Q: The site on this Cro/C1-type HTH DNA-binding domain-containing protein from Negativicutes mixes charged helix side chains with leucines and polar loops. How can a nanobody grip it while replacing the hydrogen bonds those polar groups make with water?

The target is: MHVEKTATWGGECMTNTVELEIAIIRAGLRKKQVAEALGITKEGLRLKMNNKTEFTASEIATLYKLLNLNFESQQKIFFTQSVE

The starting nanobody is: QVQLVESGGGLVQAGGSLRLSCAASGFTIINATKRWYRQAPGKEREWVAAISAIDGSTYYADSVKGRFTISRDNAKNTVYLQMNSLKPEDTAVYYCNVERSVSSTYYEIYWGQGTQVTVSA

Folding the sequences together gives this model.
């Protein structure tokens, strides 16, 4: 069986931790309340913010609405990074 | 001149209800995200509720879910907080907050003066 290891995979959805923290502070929220709004634990949120696990599309949509993210903020916070 | 004025606070017994209002003047808040916060004596200000400018979705802190309802009346340029089943721990100064996304890089944030809510045992 031959598997082509050079096939291009899609990029990973990455989170800019600092920019997301700024947006949370601007909204006057604590991380605990953000986790509550997402339906996850505070530790689950920490892992996602630090790129140990990914936010789901539904979670990103909730953050967009909860934090009132404008276009530039959304692009700064959530971005695609190519995997080698 | 943009102004946010809260009203509807007062003294109420536990289990009672109050409705807070936040009337905006000087601009329309239809397309702004509206939030309520509260600050109890000796505590940090905490977020209570929000209604999204994007689609009108509502969000609540766990401590108030099922008891408080945020709503808006666009014709009156006013946001409300209906508070039911009030508890002594809900005692605080309540502030409304309006956040506008003015451009792709800039937000405007306005606060009201606050209204006192006191819930007696």
């Amino acid at each position: 069986m031959h598997v082509e290891k050079t096939a291009t995979w899609g990029g990973e959805c990455m989170t800019n931790t600092v920019e997301l923290e700024i947006a949370i502070i601007r909204a006057g929220l604590r991380k605990k309340q953000v986790a509550e709004a997402l339906g996850i634990t505070k530790e689950g949120l920490r892992l996602k913010m630090n790129n140990k696990t990914e936010f789901t599309a539904s979670e990103i949509a909730t953050l967009y609405k909860l934090l009132n993210l404008n276009f530039e903020s959304q692009q700064k916070i959530f971005f695609t990074q190519s995997v080698e | 001149q943009v102004q946010l004025v809260e009203s509807g606070g007062g003294l109420v017994q536990a289990g009672g209800s109050l409705r807070l209002s936040c009337a905006a003047s000087g601009f329309t808040i239809i397309n702004a995200t509206k939030r309520w916060y509260r600050q109890a004596p000796g505590k940090e200000r905490e977020w209570v509720a929000a209604i999204s400018a994007i689609d009108g979705s509502t969000y609540y802190a766990d401590s108030v879910k099922g008891r408080f309802t945020i709503s808006r009346d666009n014709a009156k340029n006013t946001v409300y907080l209906q508070m039911n089943s009030l508890k002594p721990e809900d005692t605080a100064v309540y502030y409304c907050n309006v956040e506008r996304s003015v451009s792709s890089t800039y937000y405007e944030i306005y606060w009201g003066q606050g209204t006192q809510v006191t819930v007696s045992a």

A: Every structure and outcome here comes from prediction, with no binding measurements behind it. Numbering is sequential along each chain, not an antibody scheme. Each step mutates the binder and is compared with the parent sequence, the best design so far.

Q: Binder Arg35, in CDR1, rests against target Ala27 and hydrogen-bonds to the Leu66 backbone. Would Arg35 to His make the binder better?

A: Probably not; it looks far worse, and no reliable complex emerges. Histidine may be too short to reach those partners.

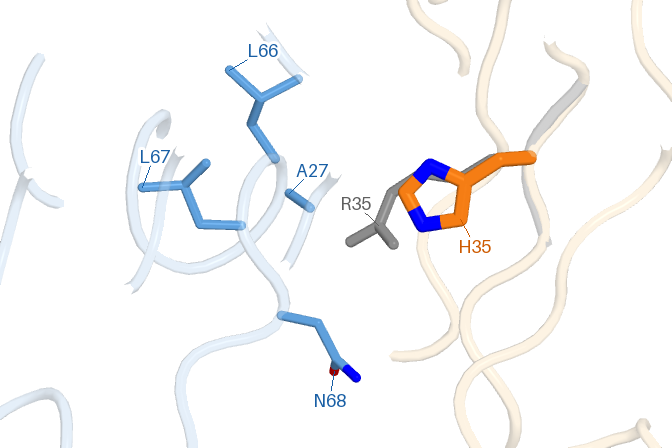
Arg35 to His, overlaid on the parent pose, with the old side chain gray, the new orange, and target Ala27, Leu66, Leu67 and Asn68 blue. Each close-up shows one of several predicted models, with close polar atoms joined by dashes; only those that persist from model to model count as bonds in the text.

Q: Next come Ile54 to Met, Asp55 to Gln and Ser103 to His. Ile54 touches target Tyr64 and Lys65, Asp55 forms a salt bridge with that lysine, and Ser103's backbone hydrogen-bonds to target Asn70. How does the variant stack up?

A: Far behind the parent sequence in predicted binding, with its placement uncertain. Losing the salt bridge could contribute, but the three effects cannot be separated.

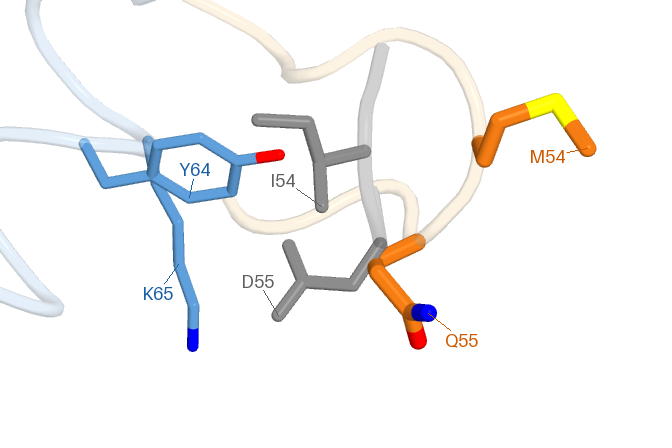
Asp55 to Gln and Ile54 to Met, overlaid beside target Tyr64 and Lys65.

Q: Binder Tyr59 lies against target Lys65 and Leu66. In CDR3, Tyr107 and Ile109 touch target Arg26, and Tyr107 hydrogen-bonds to target Asn68, Asn70 and Ser73. Would Tyr59 to Lys, Tyr107 to Phe and Ile109 to Val strengthen the grip?

A: No, the predicted grip is much weaker, with no dependable pose. Removing Tyr107's hydroxyl or putting a positive charge beside target Lys65 might each hurt.

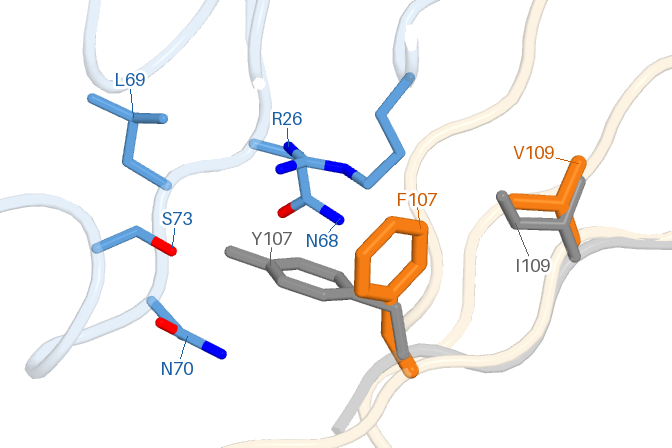
Tyr107 to Phe and Ile109 to Val, overlaid near target Arg26, Asn68, Asn70 and Ser73.

Q: Take Arg35 to Glu, Asp55 to Ser and Ser104 to Arg. The old residues respectively meet target Ala27 and Leu66, pair with Lys65, and hydrogen-bond through the backbone to Asn70. True or false: variant and parent bind about equally?

A: False; the variant is expected to bind far worse. Its contacts are unresolved, and any of the three charge changes could be responsible.

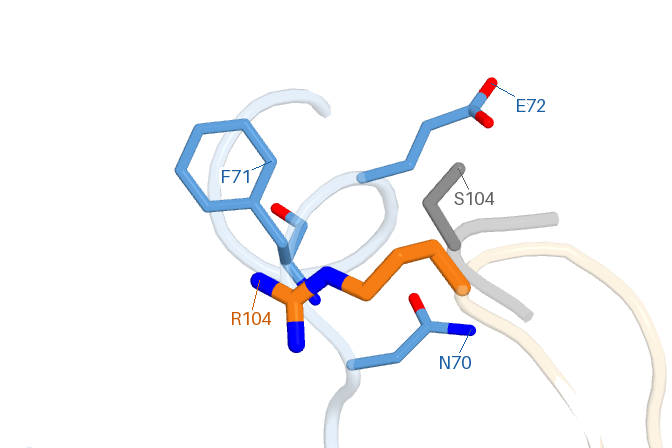
Ser104 to Arg, overlaid near target Asn70, Phe71 and Glu72.

Q: Binder Ser52 touches target Lys65, Glu99 makes a salt bridge with target Arg26, and Tyr106 grazes target Asn70. Would Ser52 to Gln, Glu99 to Tyr and Tyr106 to Leu improve the binder?

A: Probably not; it looks much worse and cannot be placed with confidence. The lost charge pair and extra bulk at 52 are both suspects.

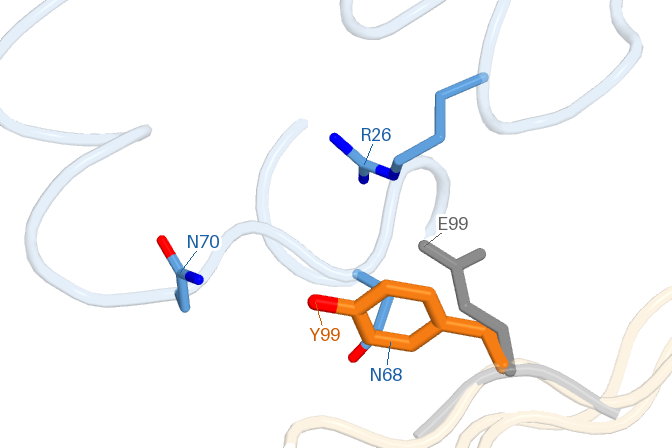
Glu99 to Tyr, overlaid near target Arg26, Asn68 and Asn70.

Q: Binder Thr33, in CDR1, touches and hydrogen-bonds to target Asn68. How does Thr33 to Gln compare with the parent sequence?

A: It comes out ahead in predicted binding and becomes the parent sequence. Glutamine still touches Asn68 but hydrogen-bonds to the backbone of target Lys65 and Leu66, probably thanks to its longer reach. Some binder contacts fade, including Arg35's hydrogen bond to target Leu66 and Asp62's to target Glu36.

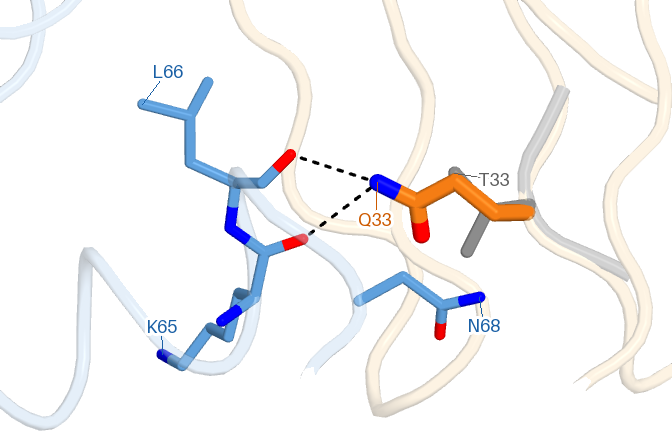
Thr33 to Gln, with target Lys65, Leu66 and Asn68.

Q: Binder Ser52, in CDR2, now only brushes target Lys65. Would Ser52 to Gln alone tighten the hold?

A: No, modelled binding falls sharply, leaving no trustworthy pose. There may be room here for only a small side chain.

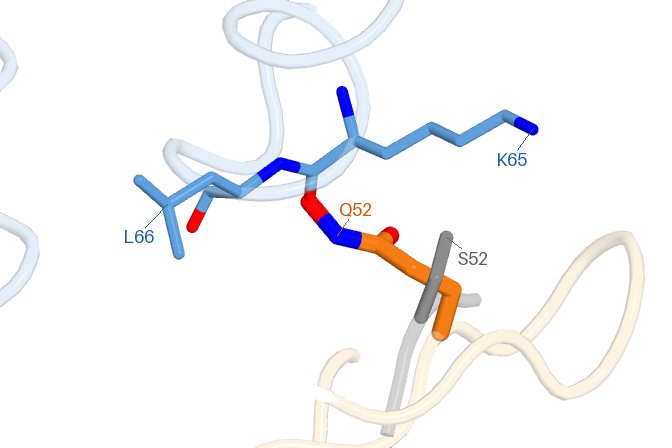
Ser52 to Gln, with target Lys65 and Leu66.

Q: Binder Arg35 still leans on target Ala27. True or false: Arg35 to Glu alone leaves binding about the same?

A: False; computed binding is far worse, and the arrangement is unclear. An acid might sit badly near backbone carbonyl oxygens around target Leu66.

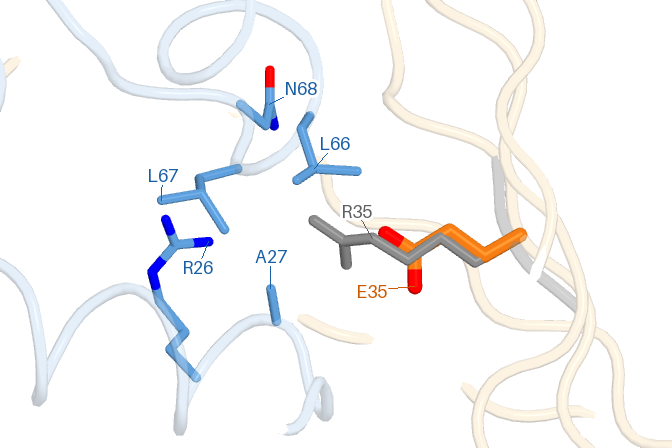
Arg35 to Glu, overlaid near target Arg26, Ala27 and Leu66.

Q: Binder Asp55, in CDR2, lies against target Lys65 and pairs with its charge. Would Asp55 to Val make a better binder?

A: Probably not; it looks far worse, without a convincing complex. Valine could touch the lysine's carbon chain but cannot balance its charge, which suggests the salt bridge matters.

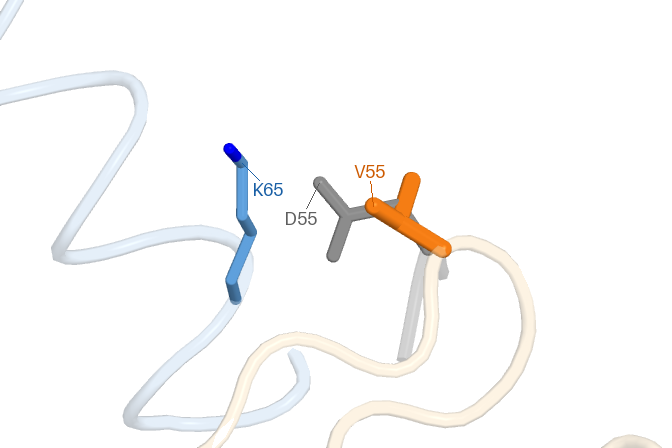
Asp55 to Val, overlaid beside target Lys65.

Q: Back at binder Ser52, which grazes target Lys65, how does Ser52 to Leu stack up?

A: Far behind in predicted binding, with its contacts uncertain. Both a polar and a nonpolar replacement fare badly, so size is the likelier problem.

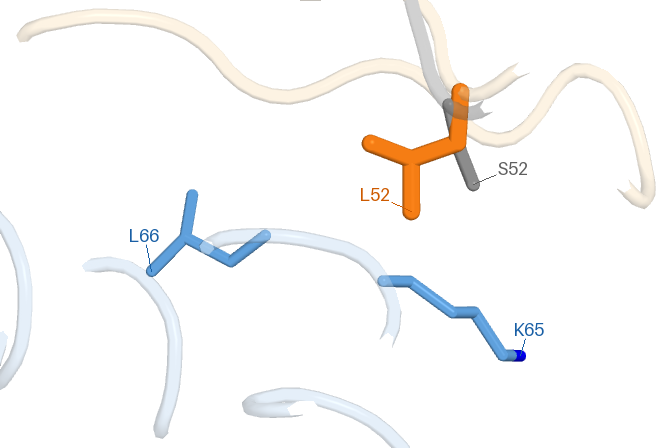
Ser52 to Leu, overlaid near target Lys65 and Leu66.

Q: Binder Tyr59, also in CDR2, contacts target Lys65 and Leu66. Would Tyr59 to Ala strengthen the grip?

A: No, the modelled grip weakens greatly, with no settled placement. A lone methyl group probably leaves that surface uncovered.

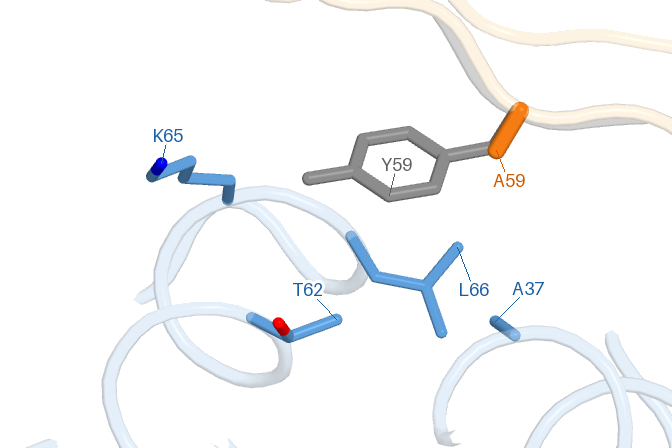
Tyr59 to Ala, overlaid near target Ala37, Thr62, Lys65 and Leu66.

Q: Binder Ser104, in CDR3, now rests against target Glu72. True or false: the Ser104 to Gly variant and the parent sequence bind about equally?

A: False; the variant is predicted to bind better and is carried forward. Gly104's backbone hydrogen-bonds to target Asn70, while binder Glu99 and Tyr107 gain contact with target Arg26 and Asn68, respectively. Glycine's flexibility may let the loop settle closer.

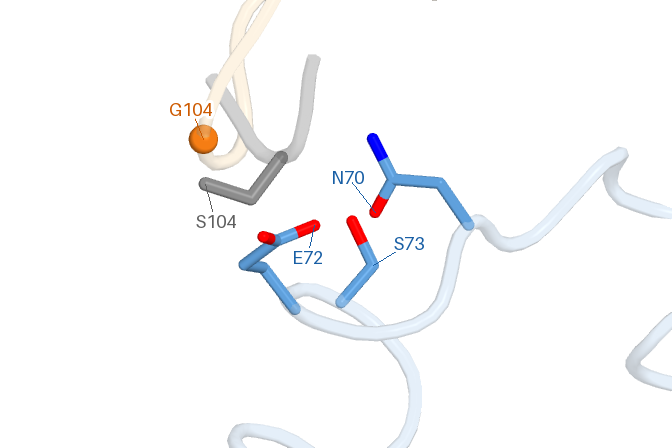
Ser104 to Gly, with target Asn70, Glu72 and Ser73.

Q: Binder Ala53 skims target Asn68, Tyr59 covers target Lys65 and Leu66, and Tyr106 has no lasting contact. Would Ala53 to Val, Tyr59 to Leu and Tyr106 to Gly improve the binder?

A: Probably, yes, and all three enter the parent sequence. Val53 still skims Asn68, Leu59 keeps the Lys65 contact, and Gly106 brushes target Asn70. Binder Tyr37 gains contact with target Ala27, but binder Gln33, Glu99 and Tyr107 each lose a hydrogen bond. These contacts do not clearly explain the gain, and no single mutation can be credited.

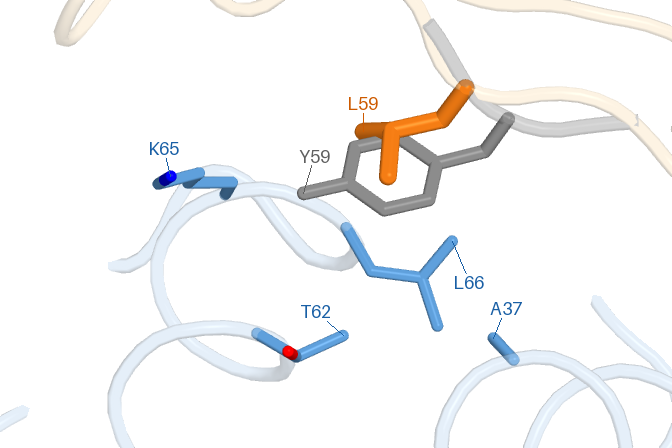
Tyr59 to Leu, with target Ala37, Thr62, Lys65 and Leu66.

Q: Binder Ser52 and Leu59 now both touch target Lys65, and binder Ser101 hydrogen-bonds to target Asn70. How do Ser52 to Asn, Leu59 to Tyr and Ser101 to Gln together compare?

A: Far behind the parent sequence in computed binding, with no reliable pose. Tyrosine served at 59 earlier, so crowding at 52 or a disturbed bond at 101 seems likelier, though neither is isolated.

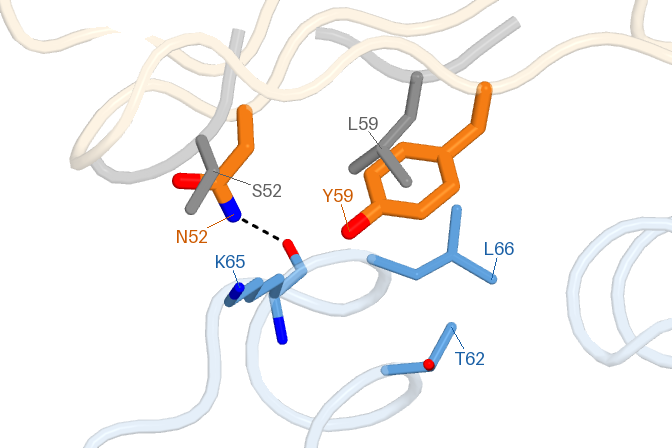
Leu59 to Tyr and Ser52 to Asn, with target Thr62, Lys65 and Leu66.

Q: Binder Arg35 touches target Ala27 and lies near the like charge of target Arg26. Would Arg35 to Met strengthen the grip?

A: No, predicted binding is much weaker and the complex uncertain. Any relief from repulsion is apparently outweighed by losing arginine's reach or polar tip.

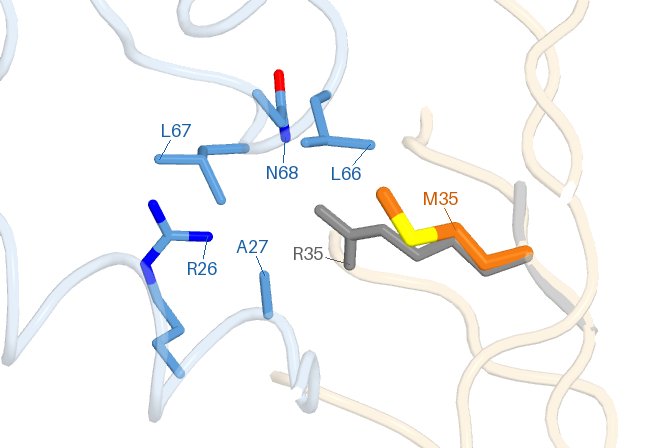
Arg35 to Met, overlaid near target Arg26, Ala27 and Leu66.

Q: Binder Leu59 lies against target Lys65. True or false: Leu59 to Gly leaves binding about level?

A: False; binding is expected to be far worse, with no clear placement. As with alanine, the residue is probably too small to cover the lysine's carbon chain.

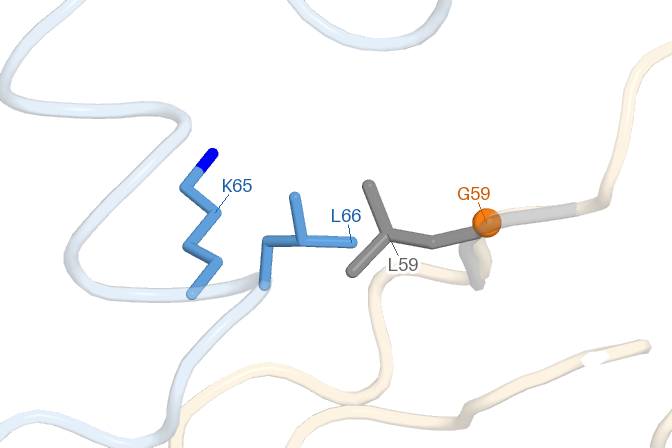
Leu59 to Gly, overlaid near target Lys65 and Leu66.

Q: Which design is best overall?

A: The one carrying Thr33 to Gln, Ala53 to Val, Tyr59 to Leu, Ser104 to Gly and Tyr106 to Gly. It is predicted to bind far better than the start, with a confidently modelled interface.

Its sequence is: QVQLVESGGGLVQAGGSLRLSCAASGFTIINAQKRWYRQAPGKEREWVAAISVIDGSTLYADSVKGRFTISRDNAKNTVYLQMNSLKPEDTAVYYCNVERSVSGTGYEIYWGQGTQVTVSA

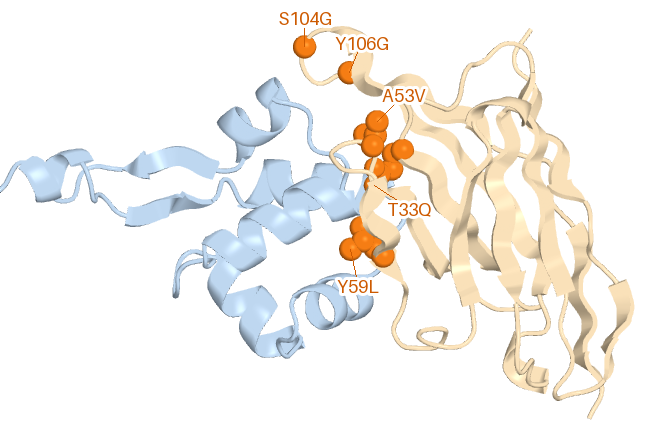
The whole final complex, with the target pale blue, the binder pale orange and side chains that differ from the start as orange spheres.

Q: What does this target want from a binder?

A: The predictions favor surrounding target Lys65: binder Asp55 pairs with its charge, Gln33 bonds to its backbone, and Ile54 and a sizeable residue at 59, leucine or tyrosine, lie against it. They also favor small Ser52, Arg35 against target Ala27, and Gly104 beside target Asn70.

In the model, binder Glu99 pairs with target Arg26 and binder Tyr107 hydrogen-bonds along the target loop around Asn68, though neither is mutated alone. Framework Tyr37 and Trp47, never varied, cover target Ala27 to Leu29.

The predictions argue against enlarging binder position 52, shrinking 59 to alanine or glycine, removing the acid at 55, or replacing Arg35 with histidine, glutamate or methionine.